# Side-chain preferences of a minibinder against a DUF4387 domain-containing protein

The target is a DUF4387 domain-containing protein from Pseudomonadota.

Target sequence: MTTVPLSSLATVIRSKNAGPFLLTFDVMFEDAAHFDTVWESGRFTKPAMAELFGVEENAITSIFAVPRGQAIKVTMRRQLPQGKLGESDMYGCQQHAPLLDLAIPLRVA

Starting minibinder sequence: SYNEPRRPLTEEERREAERLIREAEPLTREIRAGLSPEKLERMRKLIHRALKIVRHSTPEANYLVRRVSRLLDANWELAMAIDAAEAQ

Predicted structure:
């Protein structure tokens, strides 16, 4: 089975603070087929995200997609204080780093 | 690459990013007024083109990165608004 890193399919992977206790992660795609591949991969579920980030499953408070926006949002409780970095404008705080190399299976008929 | 070194934008890159952003920004109001999926798709394409120009720039271009970030937020919100309207 062939896998590729999420960062090779997504054009946006960013993190934001959502108040003092939550982080949100946005994953957005220029290519609709890449969005479909990632969303259907089984890698964006609460158990899978909890394993990826090394947190309890209940720390992942929501995961959803908006297909029309070709985007996925994951919300997670912040586990450790990290100096309260602001919105990651995509190039700042690296709290989304585990997502960059998330292995996405390529489904081949 | 995420490990690509940051570098200043060329003048041509700066002008093109500014052009794309200026084209995308008024689409937010147009889509709010008419909830057009076609304009949303066009806005998204403009945003991603601008992002590719600015995402590895040095800090003097951060004003452009912030504008792209706000456009991404608006595009996300408008996509949800269109979906909500169509579900009714």
């Amino acid at each position: 089975m062939t896998t590729v890193p999420l960062s090779s399919l997504a054009t946006v992977i960013r993190s934001k603070n959502a108040g003092p206790f939550l982080l949100t992660f946005d994953v957005m795609f220029e290519d609709a087929a890449h969005f479909d591949t990632v969303w259907e991969s089984g890698r964006f579920t609460k158990p899978a995200m909890a394993e990826l980030f090394g947190v309890e499953e209940n720390a992942i408070t929501s995961i959803f997609a908006v297909p029309r926006g070709q985007a996925i949002k994951v919300t997670m409780r912040r586990q450790l204080p990290q100096g309260k970095l602001g919105e990651s404008d995509m190039y700042g705080c690296q709290q989304h780093a585990p997502l960059l190399d998330l292995a996405i299976p390529l489904r081949v008929a | 690459s995420y490990n690509e070194p940051r570098r200043p934008l060329t003048e041509e890159e700066r002008r093109e990013a500014e052009r794309l952003i200026r084209e995308a920004e008024p689409l937010t109001r147009e889509i709010r007024a008419g909830l057009s999926p076609e304009k949303l798709e066009r806005m998204r394409k403009l945003i991603h083109r601008a992002l590719k120009i600015v995402r590895h720039s040095t800090p003097e271009a951060n004003y452009l990165v912030r504008r792209v970030s706000r456009l991404l937020d608006a595009n996300w919100e408008l996509a949800m608004a269109i979906d909500a309207a169509e579900a009714q």

All structures and changes in binding described here are computational predictions, not laboratory measurements.

## 1. Leu72Glu

Leu72, in the binder's third helix, rests against the hydrophobic side chains of the target's Val12 and Met28. Replacing it with glutamate gives a mutant that ranks far lower than the starting design.

No reliable arrangement of the complex is predicted, so the glutamate's contacts cannot be described. The likely difficulty is that a carboxylate must shed water to enter this site, and valine and methionine offer little in return. Leucine is retained.

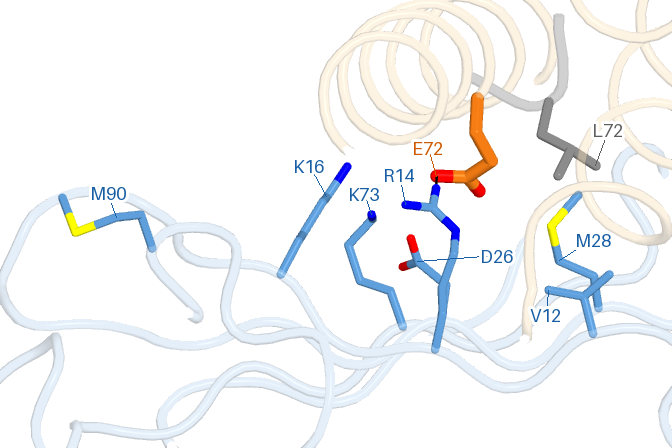
Leu72Glu among target residues including Val12, Arg14 and Met28, with the old side chain in gray, the new one in orange and the target's residues in blue. Each close-up shows one of several predicted models, with close polar atoms joined by dashes; only those that persist from model to model count as bonds in the text.

## 2. Arg44Lys

In the binder's second helix, Arg44 lies against the target's Gln70. Lysine keeps the positive charge on a somewhat shorter side chain. This mutant ranks lower than the starting design and is set aside.

Lys44 forms a hydrogen bond to Gln70, but the binder's His48, one helical turn away, loses its hydrogen bond to the target's Thr11. Charge alone appears insufficient: arginine's reach and flat guanidinium group may let it meet the target without disturbing neighbouring contacts.

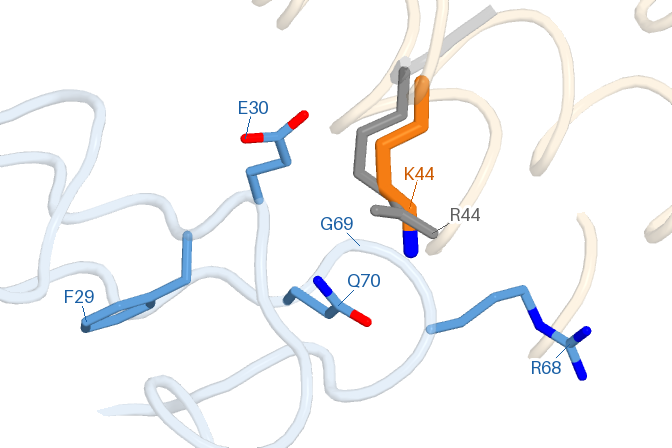
Arg44Lys beside the target's Glu30, Gly69 and Gln70.

## 3. Ile82Tyr

Ile82, near the end of the binder's third helix, contacts the target's Arg68. With the larger, aromatic tyrosine in its place, the design ranks far lower than the start, and isoleucine stays.

The tyrosine still meets Arg68, but the binder's Leu40 loses contact with that residue and its Asp83 loses a salt bridge to it. The hydrogen bond from binder Ser69 to target Arg14 also disappears. New contacts elsewhere, such as binder Met80 with target Phe64, do not compensate. The ring probably alters how Arg68 sits against the binder's helices.

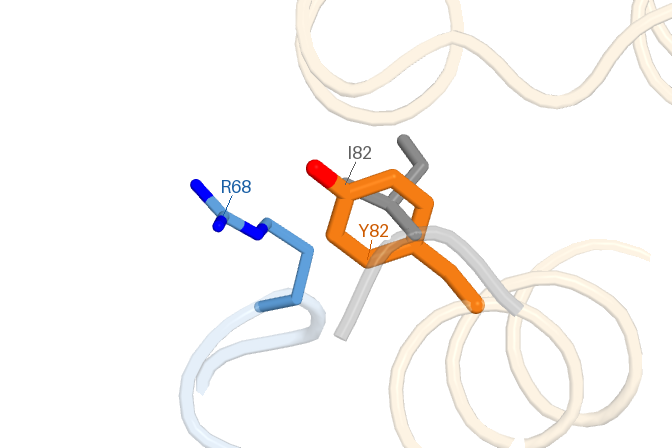
Ile82Tyr next to the target's Arg68.

## 4. Tyr2Pro

Tyr2 lies in the binder's N-terminal loop and touches the target's Ser7, Ile13 and Leu100. Mutation to proline leaves the ranking essentially unchanged, and the starting design remains the best so far.

Pro2 has no consistent contact with the target, while the binder's Met80 gains one with the target's Phe64. The tyrosine seems to contribute little, perhaps because holding a flexible terminus in place costs about as much as its contacts return.

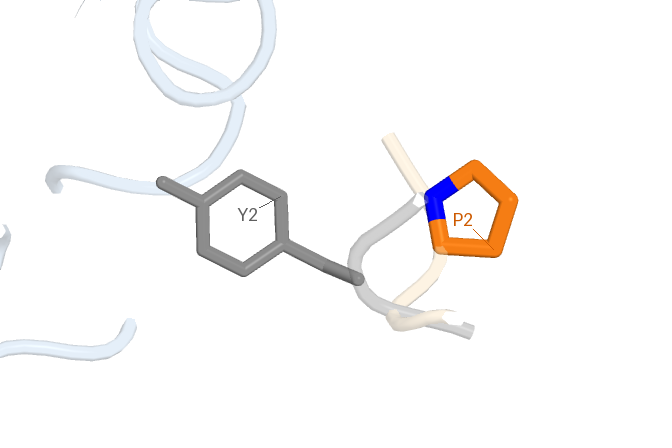
Tyr2Pro, with the old binder superimposed on the new pose and no target residue near enough to be drawn.

## 5. Asp73Ile

Asp73, in the binder's third helix, forms salt bridges with the target's Arg14 and Lys16, although it also lies near the target's negatively charged Asp26. Isoleucine substitutes a branched hydrocarbon for the carboxylate. The mutant ranks far lower than the starting design and is not kept.

The prediction cannot place this binder on the target with confidence. Attraction to the basic pair probably outweighs any repulsion from Asp26, and isoleucine would leave those positive charges facing a nonpolar group.

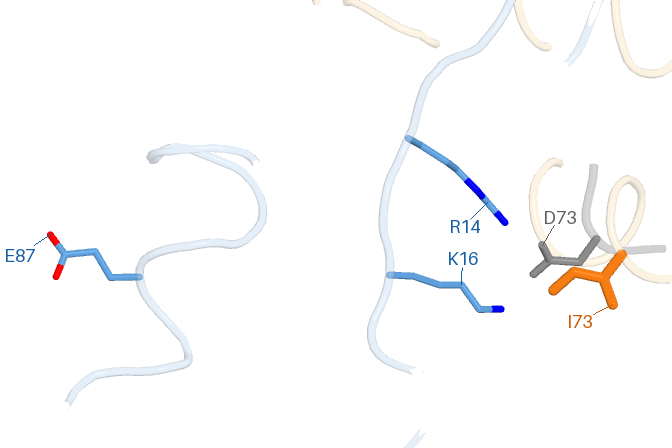
Asp73Ile with the target's Arg14, Lys16 and Glu87.

## 6. Trp76Leu

One turn further along the same helix, the binder's Trp76 covers the target's Phe64, Val66, Ala71, Ile72 and Lys73, all in strands. Leucine is also hydrophobic but considerably smaller. The mutant ranks higher and becomes the best design so far, so Trp76Leu is carried forward.

Leu76 sits against the target's Met28, Val66 and Lys73. The binder's Pro37, Arg44 and Met80 gain contacts with the target's Arg68, Gly69 and Phe64, respectively, while its Ser69 loses the hydrogen bond to Arg14 and its Asp83 the salt bridge to Arg68. A plausible reading is that removing the bulky indole lets both helices settle against the target, and that this fit matters more than the lost polar interactions.

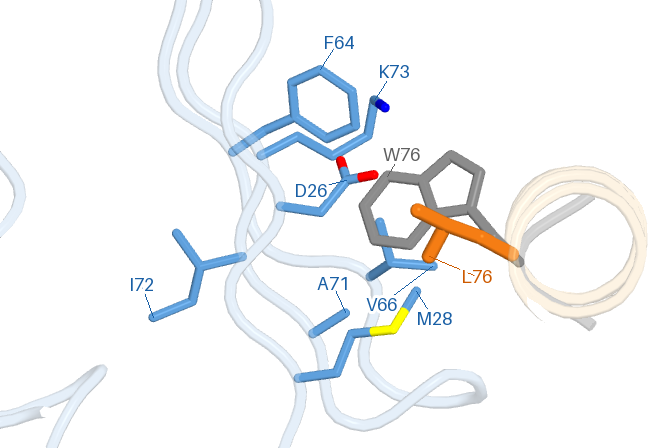
Trp76Leu among target residues including Met28, Phe64, Val66 and Lys73.

## 7. Ile82Leu

In the design carrying Leu76, the binder's Ile82 still lies against the target's Arg68. Exchanging it for its isomer, leucine, produces a mutant that ranks about level with the best design so far.

Leu82 preserves the contact with Arg68, and no other contact changes. The position seems to accept an aliphatic side chain of this size wherever it branches. With no clear gain, the mutation is not adopted.

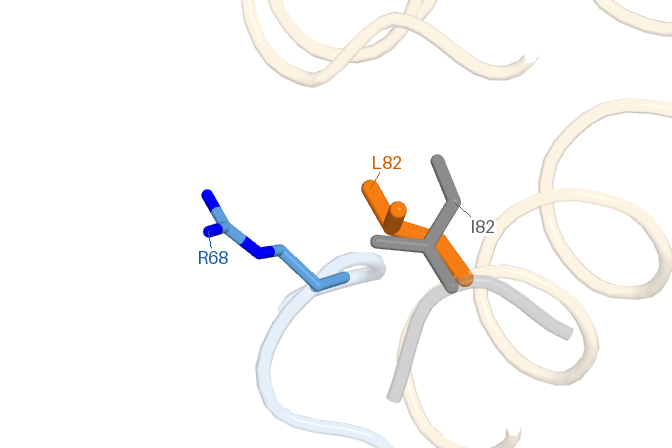
Ile82Leu alongside the target's Arg68.

## 8. Ile82Asp

Aspartate places a negative charge where the binder's Ile82 touches the target's positively charged Arg68. The result ranks lower than the best design so far, which keeps isoleucine.

Asp82 both contacts Arg68 and forms a salt bridge with it, but the binder's Leu40 no longer reaches that arginine. Arginine has a hydrocarbon stem as well as a charged tip, and surrounding it with nonpolar side chains may be worth more here than adding an ion pair.

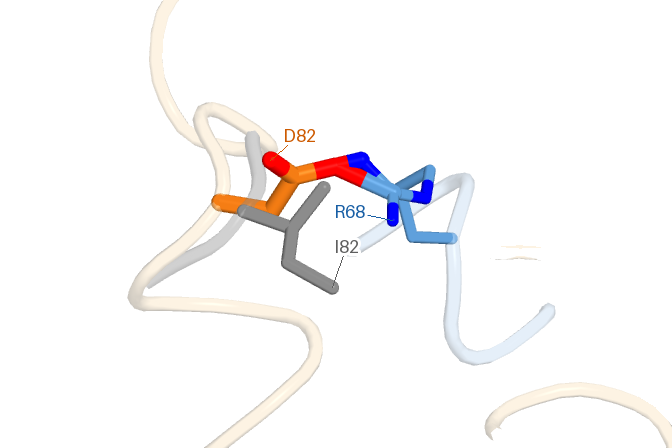
Ile82Asp and the target's Arg68.

## 9. Ile82Trp

Tryptophan, the largest side chain, now replaces the binder's Ile82 at its contact with the target's Arg68. Relative to the best design so far, this mutant ranks lower and is discarded.

The indole keeps the contact, but the binder's Pro37 and Asp83 both cease to rest against Arg68. As with tyrosine, an aromatic ring appears to meet the arginine at the expense of its other partners, a cost that leucine avoids.

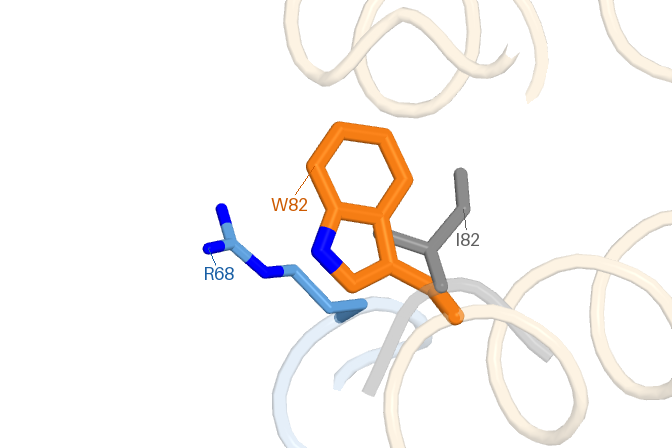
Ile82Trp near Arg68 of the target.

## 10. Arg44Phe

The binder's Arg44 now touches both Gly69 and Gln70 of the target. Phenylalanine removes its charge and introduces a rigid ring. The mutant ranks lower than the best design so far, so arginine is retained.

Phe44 contacts the target's Met28, Arg68 and Gly69, leaving Gln70. Among other rearrangements, the binder's Leu72 trades target Val12 for Arg14, and its Leu76 loses target Lys73. The ring may draw the interface into a less suitable fit, and it cannot offer Gln70 a polar partner.

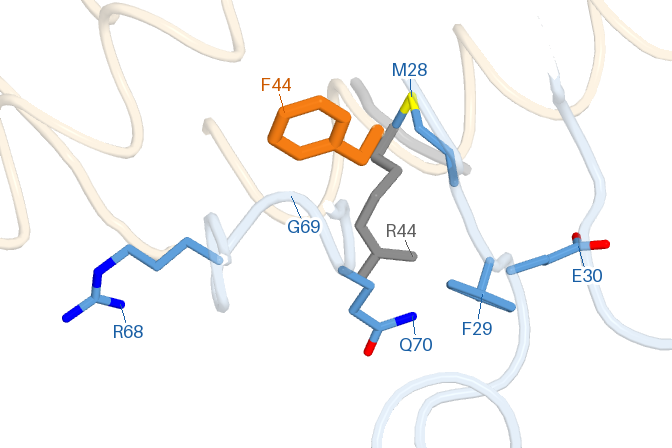
Arg44Phe with target residues including Met28, Arg68, Gly69 and Gln70.

## 11. Leu40Pro

Leu40, in the binder's second helix, is another of the residues around the target's Arg68. When it becomes proline, the design ranks far lower than the best so far, and the mutation is dropped.

Pro40 makes no persistent target contact, although the binder's Asp83 regains its salt bridge with Arg68. The size of the penalty probably reflects the backbone more than the missing contact: proline lacks the amide hydrogen used in helical hydrogen bonding and can distort a helix.

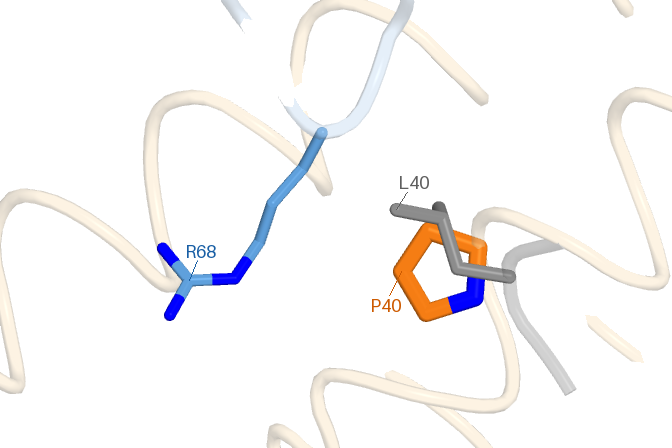
Leu40Pro beside the target's Arg68.

## 12. Leu51Val

Further along the binder's second helix, Leu51 only grazes the target's Thr11 and Val12. Valine is shorter and branches closer to the backbone. This mutant ranks higher and takes over as the best design so far, carrying Leu51Val + Trp76Leu forward.

Despite its smaller size, Val51 makes fuller contact with Thr11 and Val12, and the binder's His48 regains contact with the target's Phe29. The compact side chain probably lets the helix sit more snugly against the target's strands.

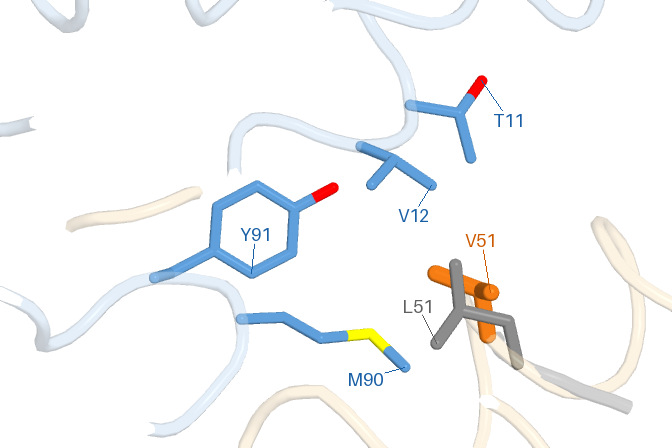
Leu51Val with the target's Thr11, Val12, Met90 and Tyr91.

## 13. Leu72Met

The binder's Leu72, still against the target's Val12 and Met28, is changed to the longer, more flexible methionine. The ranking is comparable to that of the best design so far, and leucine stays.

Met72 keeps both partners and also reaches the target's Arg14 and Met90. However, binder Leu76 loses target Val66, and binder Asp73 comes close to the like charge of target Asp26. These effects may cancel. Taken with the glutamate mutant, the result suggests that hydrophobic character matters more here than exact shape.

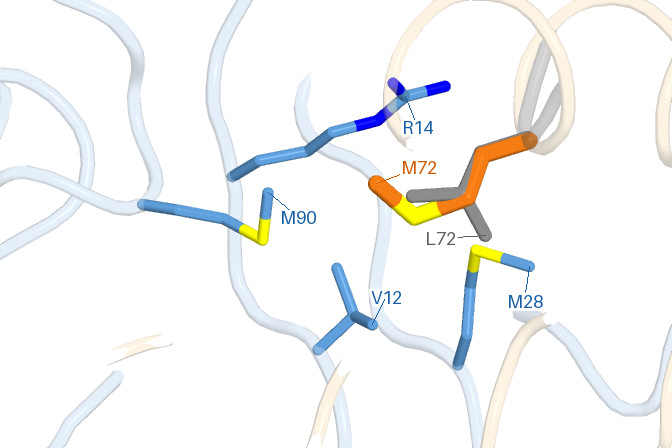
Leu72Met among the target's Val12, Arg14, Met28 and Met90.

## 14. Leu40Val

Valine shortens the binder's Leu40, which leans on the target's Arg68. The mutant ranks about the same as the best design so far and is not carried forward.

Val40 makes only glancing contact with Arg68, and the other contacts persist. That this contact can be reduced without evident cost supports the inference that proline acts mainly through the helix backbone.

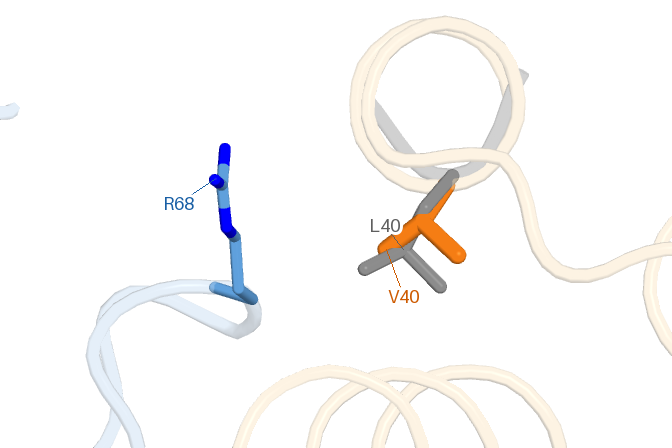
Leu40Val next to the target's Arg68.

## 15. Arg6Ala

Arg6, in the binder's N-terminal loop, has no stable contact with the target. Trimming it to alanine makes no appreciable difference to the ranking, so the best design so far is unchanged.

Ala6 likewise has no regular partner on the target. Neither the length nor the charge of this side chain appears important to predicted binding.

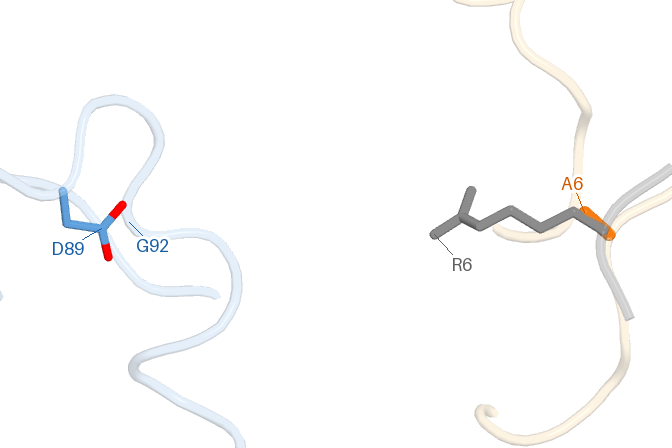
Arg6Ala with the target's Asp89 and Gly92.

## 16. Tyr2Pro with Leu51Val + Trp76Leu

Proline again replaces the binder's Tyr2, which still touches the target's Ser7, Ile13 and Leu100. This mutant ranks on a par with the best design so far, and tyrosine is kept.

Here Pro2 retains contact with Ser7 alone. A neutral result in both backgrounds strengthens the view that the tyrosine's contacts are dispensable.

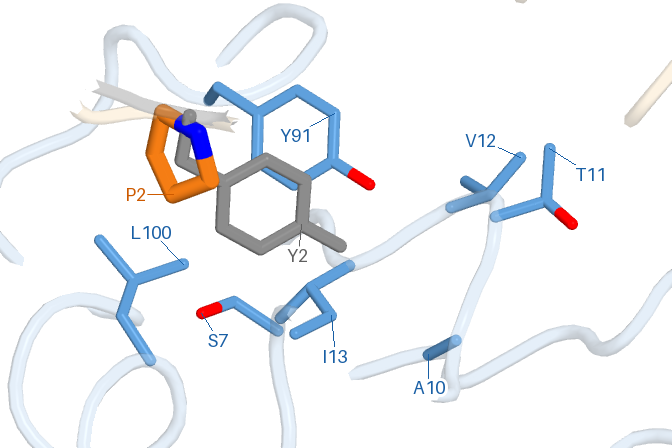
Tyr2Pro near target residues including Ser7, Ile13 and Leu100.

## 17. Leu76Lys

The binder's Leu76 lies against the target's Met28, Val66 and Lys73. Lysine offers a hydrocarbon chain ending in a positive charge. With this mutation the design ranks lower than the best so far, and leucine remains.

Lys76 still touches Met28 and forms a salt bridge with the target's Asp26, but it also approaches the target's positive Arg14 and Lys73. Contact between binder Met80 and target Phe64 is lost as well. Repulsion and poorer hydrophobic packing probably outweigh the new ion pair.

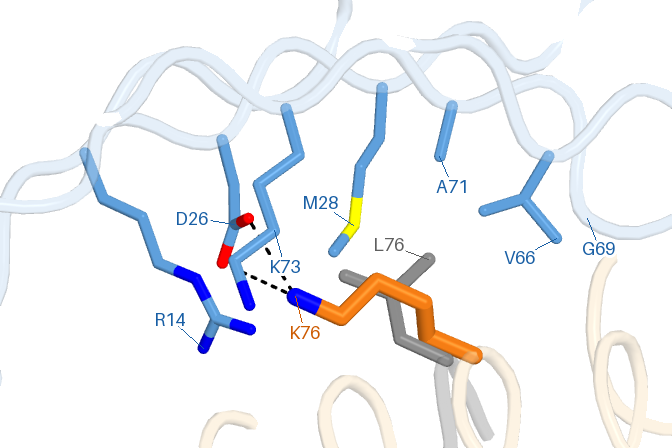
Leu76Lys among target residues including Arg14, Asp26, Met28 and Lys73.

## 18. Ser69Asp

Ser69, in the binder's third helix, only brushes the target's Arg14. Aspartate adds a negative charge at this position. The mutant and the best design so far rank about equally, so serine is retained.

Asp69 forms salt bridges with the target's Arg14 and Lys16, as well as a backbone hydrogen bond to Arg14. These contacts do not explain the lack of gain. Possibly a further carboxylate adds little because the binder's Asp73 already engages both residues.

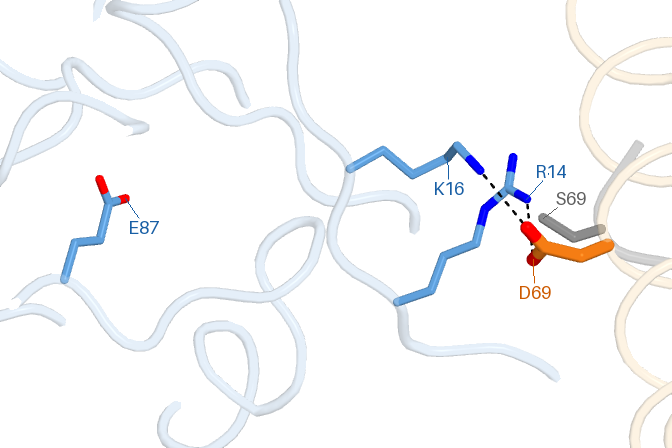
Ser69Asp beside the target's Arg14, Lys16 and Glu87.

## 19. Arg44Pro

In the best design so far, the binder's Arg44 lies along the target's Gly69 and Gln70 and forms a hydrogen bond to the latter. Substituting proline yields a lower-ranking mutant, which is not kept.

Pro44 has no lasting contact with the target, and binder Pro37 loses its contact with target Arg68. Loss of arginine's polar reach and strain in the second helix are both plausible causes, and this mutant cannot separate them.

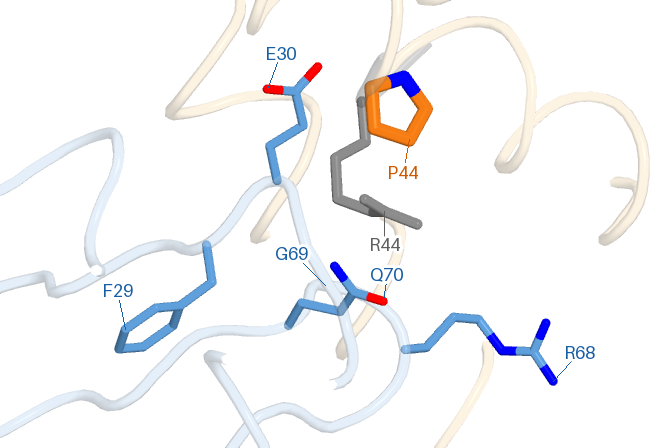
Arg44Pro with target residues including Arg68, Gly69 and Gln70.

## The final design and what the predictions favor

The best design overall is Leu51Val + Trp76Leu, from mutant 12. It ranks far higher than the starting design, and its interface is predicted with confidence.

Final sequence: SYNEPRRPLTEEERREAERLIREAEPLTREIRAGLSPEKLERMRKLIHRAVKIVRHSTPEANYLVRRVSRLLDANLELAMAIDAAEAQ

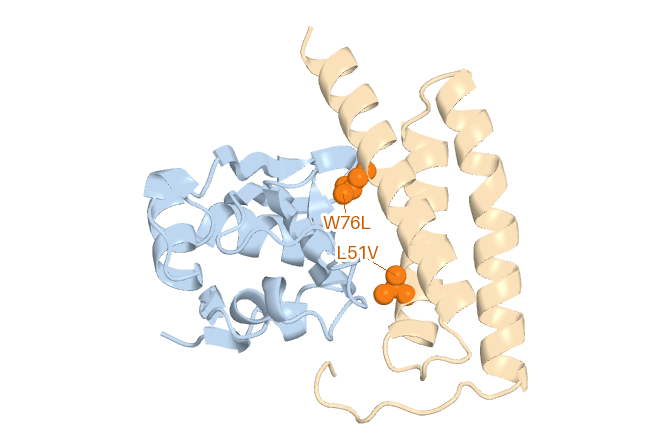
The whole final complex, with the target in pale blue, the binder in pale orange and the side chains changed by Leu51Val + Trp76Leu as orange spheres.

The binder's second and third helices carry the modelled interface. Against the target's strands, the predictions favor modestly sized hydrophobic side chains: valine at binder position 51 facing Thr11 and Val12, leucine or methionine at 72 facing Val12 and Met28, and leucine at 76 facing Met28, Val66 and Lys73. Beside the target's Arg68, they favor isoleucine or leucine at 82 and accept leucine or valine at 40.

Among polar residues, the predictions favor the binder's Asp73 opposite the target's Arg14 and Lys16, and its Arg44 beside the target's Gln70. The binder's His48 also hydrogen-bonds to target Thr11, and its Lys52 and Glu86 pair with target Glu30 and Arg68, respectively, although no mutant tests their importance. Binder positions 2, 6 and 69 are indifferent to the substitutions tried.

The predictions disfavor proline at binder positions 40 and 44, lysine or phenylalanine at 44, bulky aromatic rings at 76 and 82, and a nonpolar replacement for Asp73. They also disfavor the charges tried at 72, 76 and 82, even where a salt bridge forms. Predicted binding to this target seems to benefit more from side chains that let their neighbours fit than from side chains that add contacts of their own.